Mutations in a 91-residue minibinder against a flavodoxin-like protein

The target was a flavodoxin-like domain-containing protein from Methanomicrobiales.

Target sequence: MILIVYYSGEGHTEKVATVLAEKVGGRLARIEPVSEVGMFRKGMMPMFGTRAEIRPMKTDLSDVDFLVVATPVWSRKVPPYVNEYLAGVKNAAGKPFSVLAEMGGSGGENAVEIVRKSLEAKGMRFVSSAVTVESEVDAGRFGPTIEEFARTIAGVAAPAS

Starting binder sequence: DEAAAEDDEDESEEARARRRRKRAKLEKIFDKLEKIFNELIRKLLKILKKAHGSRKNDNDDAEQADKKVIYKFFAKVFEIMVKLVDRYLDQ

Predicted complex (target, then binder):
Amino acid sequence: MILIVYYSGEGHTEKVATVLAEKVGGRLARIEPVSEVGMFRKGMMPMFGTRAEIRPMKTDLSDVDFLVVATPVWSRKVPPYVNEYLAGVKNAAGKPFSVLAEMGGSGGENAVEIVRKSLEAKGMRFVSSAVTVESEVDAGRFGPTIEEFARTIAGVAAPAS
Amino acid sequence: DEAAAEDDEDESEEARARRRRKRAKLEKIFDKLEKIFNELIRKLLKILKKAHGSRKNDNDDAEQADKKVIYKFFAKVFEIMVKLVDRYLDQ
């Protein structure tokens, strides 16, 4: 099973993750905050790698063959809800993962690195990443990026036959 | 048993403790600044709402557009602050 875990505040990350799920036959799992933070905390909480409470969700990867984490970029880092999910990941050692970052204009690589380091510390194997830009998502111009990303994931997640 | 730790030998236990204390101080300051910031944003939105001439058309859409402009401005400020905070914590 390919599992696509995502957080989306403005809907852009959800839009991109939904298209990815269709292309790879993946299952979507939304990170649901207990409460959304205001503008100041949205800007400042990522600076400290802060975690914020999320509703219960699947964090046990025993039955997962490939994990995708899709996140917006907040202040060149990741939202606190994504940090909370990452902290809860278990039974993940040796499993492959990819990262999808949705950014306004910058910080996508740094956000990918944060997720990558967190999951590698859990023993996971990094496969690939992709970055989408908010304006291009709004314009519907993210298809080629997601096609290539999906192809790589499908190539790794497919049973070796 | 000669444990050269793999990749986190860049810092000592004392350096980690110092960073935690600096982080705690910054978090207290930012908690106080949050209240000031929220008050400032509320006042700015009130001023911008007056500038629009009130309830013409869809007040909800005008307010959301104003919030987006304010957020984009402060998002750039926050990006700069991230770099400064990271540098301060690493000293």

All structures and binding effects described here were predicted by computation, and none is an experimental finding.

In round 1, the starting design served as the baseline and received Phe78→Thr in helix 2, where the aromatic ring lay against target Phe40, Gly43 and Met44. The mutation was predicted to weaken binding greatly and was discarded. The variant could not be placed reliably on the target. Glycine leaves a hollow on a helix surface, which phenylalanine probably filled better than the small, polar threonine could.

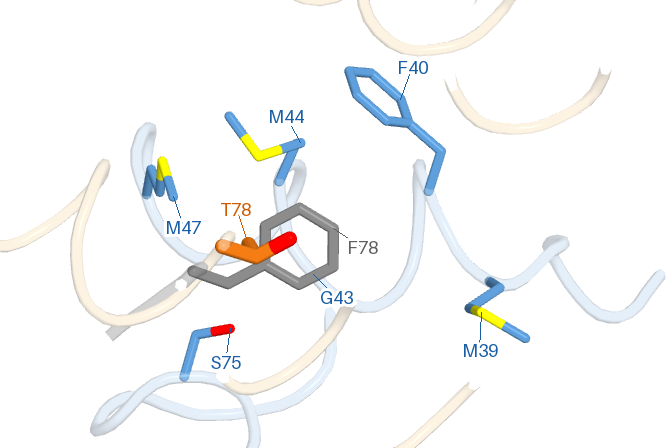
Phe78→Thr overlaid on the baseline pose, with the old side chain in gray, the new one in orange and target residues, including Phe40, Gly43 and Met44, in blue. These views use one predicted model apiece and draw its polar contacts as dashes; the description keeps to bonds found in a majority of the models.

Round 2 introduced Asp8→Gly at a binder loop position with no consistent target contact. The variant ranked about the same, and the baseline was retained. Gly8 formed no lasting contact either, suggesting that the carboxylate had contributed little.

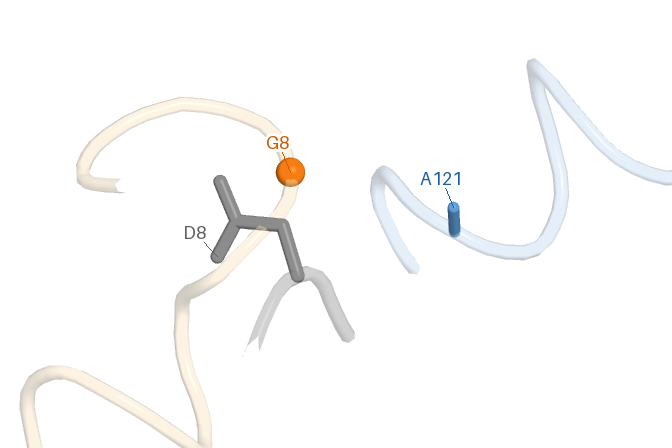
Asp8→Gly with target Ala121, the baseline binder overlaid on the new pose.

Round 3 tested Val82→Ile in helix 2, where valine contacted target Met47, Ser75 and Lys77. It ranked far worse and was not kept. No dependable binding arrangement emerged. Isoleucine preserves the hydrophobic, branched character of valine, so the site may have lacked room for the extra carbon.

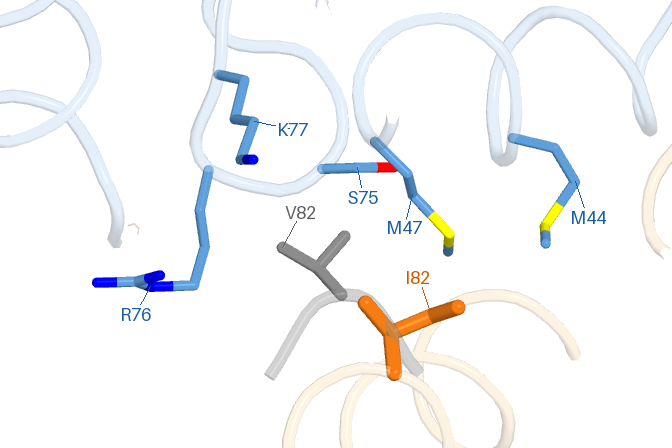
Val82→Ile overlaid on the baseline pose, with target Met44, Met47, Ser75, Arg76 and Lys77.

In round 4, Tyr71→His replaced a helix 2 residue that rested against target Met39 and Lys42. The mutation was predicted to strengthen binding greatly, and the variant became the baseline. His71 had no persistent target contact, while binder Arg23 now lay near the similarly charged target Arg51. These contacts did not explain the gain, although removing the larger ring may have let the helices settle better against the target.

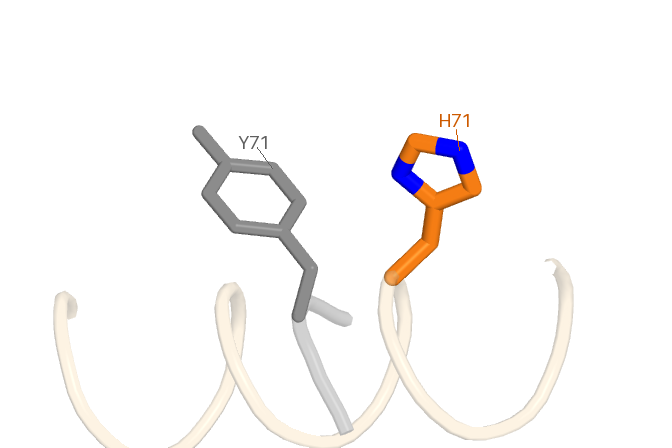
Tyr71→His, the earlier binder overlaid on the new pose, with no target residue close enough to be drawn.

Round 5 made Glu27→Tyr in helix 1, where glutamate formed a salt bridge with target Arg41 in the new baseline. The change was computed to be highly unfavorable and was rejected. The binder's position on the target became uncertain. Loss of the charge pair, the bulk of the aromatic ring, or both could have been responsible.

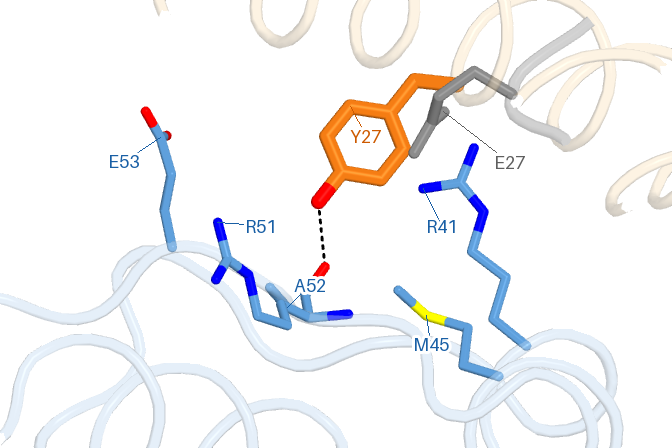
Glu27→Tyr with target residues including Arg41, Met45 and Arg51.

Round 6 applied Asp8→Gly to the His71 baseline, in which the loop aspartate again lacked a stable target contact. The ranking was essentially unchanged, and the mutation was not adopted. Gly8 grazed target Lys122, and binder Arg19 approached the like charge of target Arg51. As in round 2, the side chain appeared dispensable.

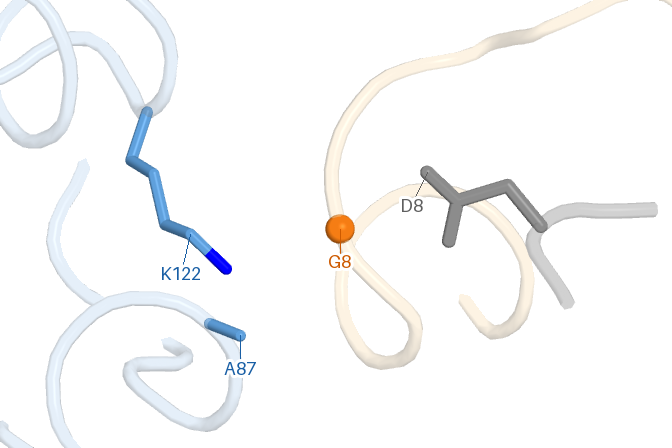
Asp8→Gly with target Ala87 and Lys122, the baseline binder overlaid on the new pose.

Round 7 examined Glu34→Arg in helix 1. The glutamate lay against target Phe40 and Arg41 and formed a salt bridge with the latter. The variant ranked far worse and was dropped. Its complex could not be modelled with confidence. Reversing the charge probably turned an attraction to Arg41 into repulsion right beside the hydrophobic interface.

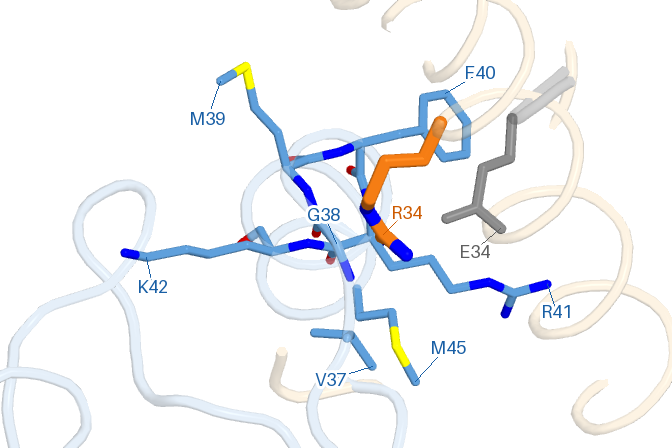
Glu34→Arg overlaid on the baseline pose, with target residues including Phe40, Arg41 and Lys42.

Round 8 examined Arg23→Glu in helix 1, where the binder's arginine sat close to target Arg51. The mutation was computed to be favorable and joined His71 in the baseline. Glu23 made only marginal contact with Arg51, and binder Arg19 now lay near that same target residue. The benefit therefore probably came from relieving repulsion between positive charges, since no firm salt bridge appeared.

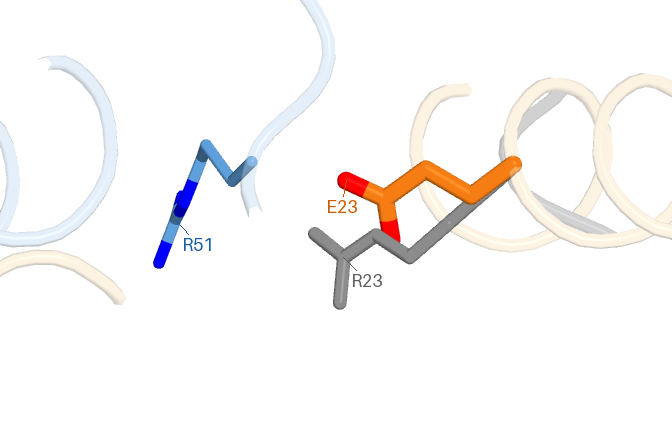
Arg23→Glu with target Arg51.

In round 9, Val85→Ile altered a helix 2 residue in contact with target Phe48. It was predicted to weaken binding substantially, and valine was retained. Ile85 still met Phe48, but the binder shifted. Binder Glu79 gained a salt bridge with target Arg76 and binder Val82 reached Phe48, while binder Phe74 lost contact with target Met39 and binder Leu89 with Phe48. The added bulk seemed to displace the helix, at a cost the new contacts did not repay.

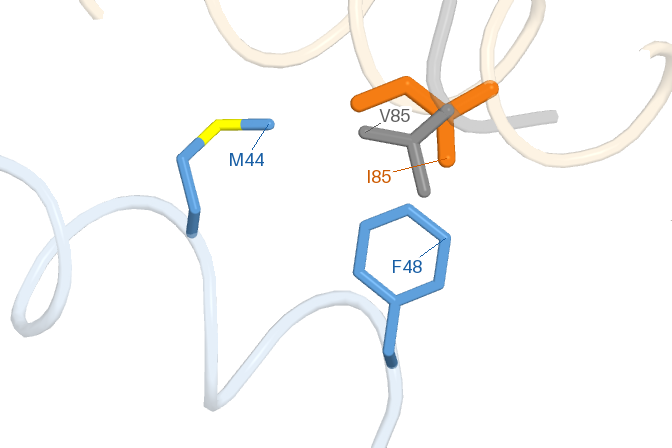
Val85→Ile with target Met44 and Phe48.

Round 10 placed Asp7→Pro in the binder's N-terminal loop, where aspartate brushed target Arg51, Ala87, Gly88 and Lys122. The computed effect was neutral, and the baseline stood. Pro7 kept faint contact with Arg51 and Ala87. These glancing interactions were probably too slight for the lost charge or stiffer backbone to matter.

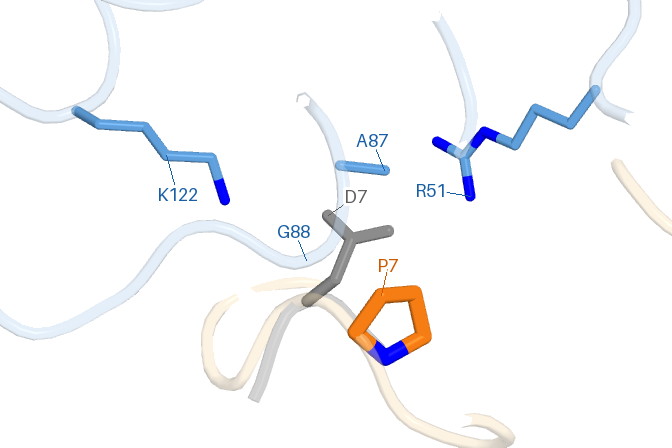
Asp7→Pro with target Arg51, Ala87, Gly88 and Lys122.

Round 11 tested Phe30→Leu in helix 1, where the ring nestled among target Phe40, Met44, Met45 and Phe48. The variant ranked far worse and was set aside. Leu30 still contacted Phe40 and Met44 but no longer reached Met45 or Phe48. Binder Phe74 also lost its contact with target Met39, and binder Arg19 was no longer near target Arg51. Although hydrophobic, leucine was apparently too small to span the patch covered by the flat ring.

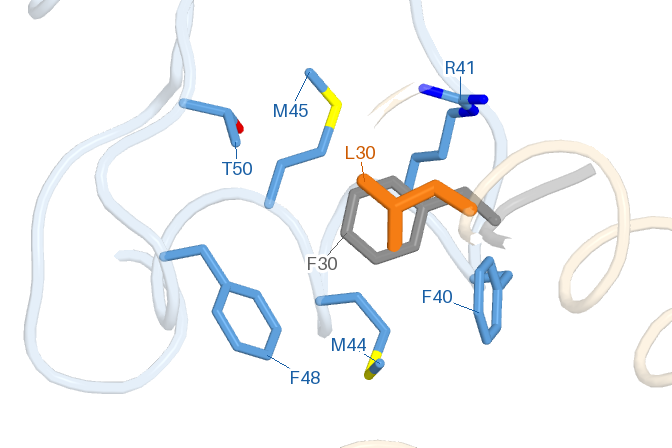
Phe30→Leu with target residues including Phe40, Met44, Met45 and Phe48.

In round 12, Asp31→Leu replaced a helix 1 residue that formed a salt bridge with target Arg41. Predicted binding was about the same, and aspartate stayed in the baseline. Leu31 only skimmed Arg41. This bridge may have been expendable because binder Glu27 and Glu34 also paired with that arginine.

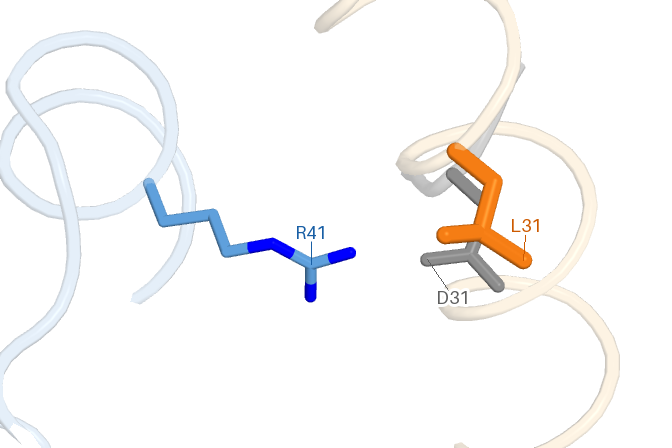
Asp31→Leu with target Arg41.

Round 13 introduced Glu9→Lys at a loop position that did not consistently touch the target. It ranked level with the baseline and was not carried forward. Lys9 likewise found no regular partner, which probably explained why the charge reversal was tolerated.

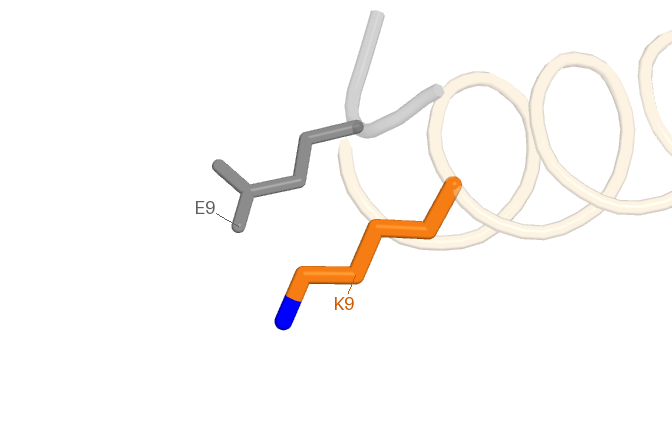
Glu9→Lys, the baseline binder overlaid on the new pose, with no target residue near enough to be drawn.

Round 14 made Glu6→Val in the same loop, where glutamate had no sustained target contact. The mutation was computed to be neutral and was not kept. Val6 did not engage the target either, so its hydrophobic surface presumably added nothing to the interface.

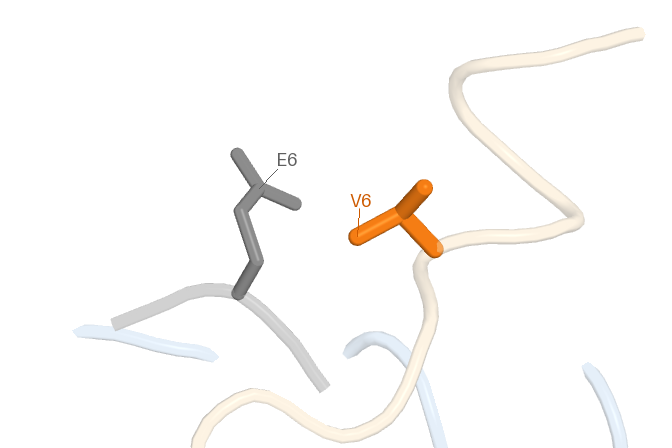
Glu6→Val, the baseline binder overlaid on the new pose, with no target residue within drawing range.

In round 15, Ala5→Asp changed another loop residue without a stable target contact. The ranking hardly moved, leaving the baseline in place. Asp5 formed no persistent interaction, suggesting that added negative charge offered little without a nearby positive partner.

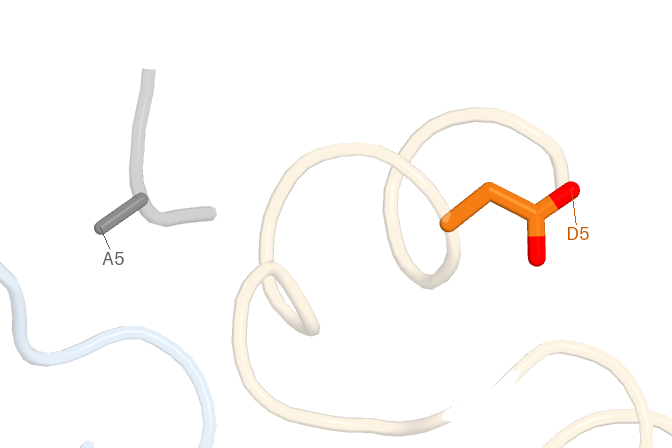
Ala5→Asp, the baseline binder overlaid on the new pose, with no target residue close enough to appear.

Round 16 tested Glu6→Gln, again replacing a loop glutamate that lacked a lasting target contact. Binding was predicted to be essentially unchanged, and the mutation was not adopted. Gln6 also had no consistent partner. With acidic, hydrophobic and neutral polar residues ranking alike, position 6 appeared to contribute little.

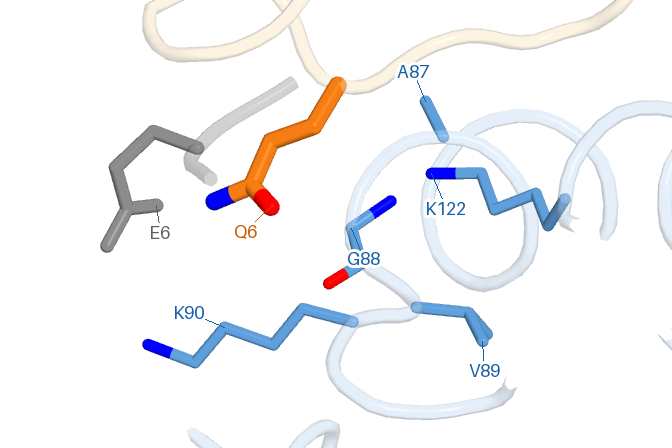
Glu6→Gln with target residues including Ala87, Gly88, Lys90 and Lys122, the baseline binder overlaid on the new pose.

The best design overall was the round 8 variant, carrying Arg23→Glu/Tyr71→His. It ranked far better than the starting design, and its interface was predicted with moderate confidence.

Final binder sequence: DEAAAEDDEDESEEARARRRRKEAKLEKIFDKLEKIFNELIRKLLKILKKAHGSRKNDNDDAEQADKKVIHKFFAKVFEIMVKLVDRYLDQ

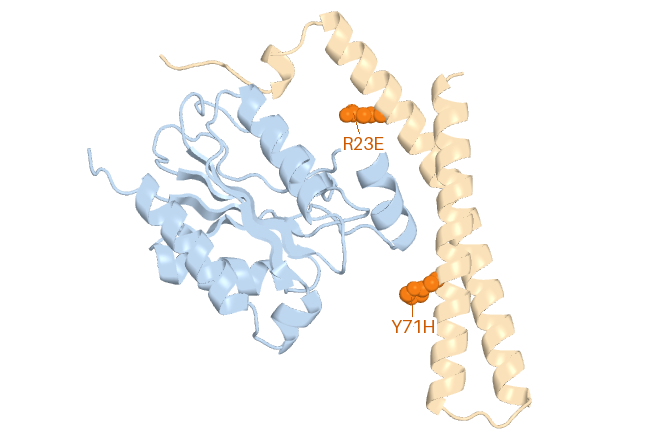
The final complex, with the target in pale blue, the binder in pale orange and the side chains that differ from the start, Glu23 and His71, as orange spheres.

Overall, the predictions favored a binder that closely fitted the hydrophobic target surface formed by Met39, Phe40, Met44, Met45, Met47 and Phe48. Large aromatic side chains were preferred at binder positions 30 and 78, where the smaller replacements ranked far worse. Compact valines were preferred at positions 82 and 85, where even isoleucine appeared too large. Binder Leu26, Leu33, Phe37, Phe74, Met81 and Leu89 completed the modelled hydrophobic face but were not varied. At position 71, histidine was strongly favored over tyrosine, for reasons the contacts left unclear.

Around this patch, the predictions favored acidic binder residues facing the target's arginines: glutamate at positions 27 and 34 for Arg41, and at position 23 near Arg51. The salt bridge from binder Asp31 appeared optional, and the mutations tried at loop positions 5 to 9 made little difference. The changes to avoid, as computed, were shrinking the central aromatic residues, enlarging the interface valines, replacing the glutamates paired with Arg41, and placing positive charge at binder position 23 or 34.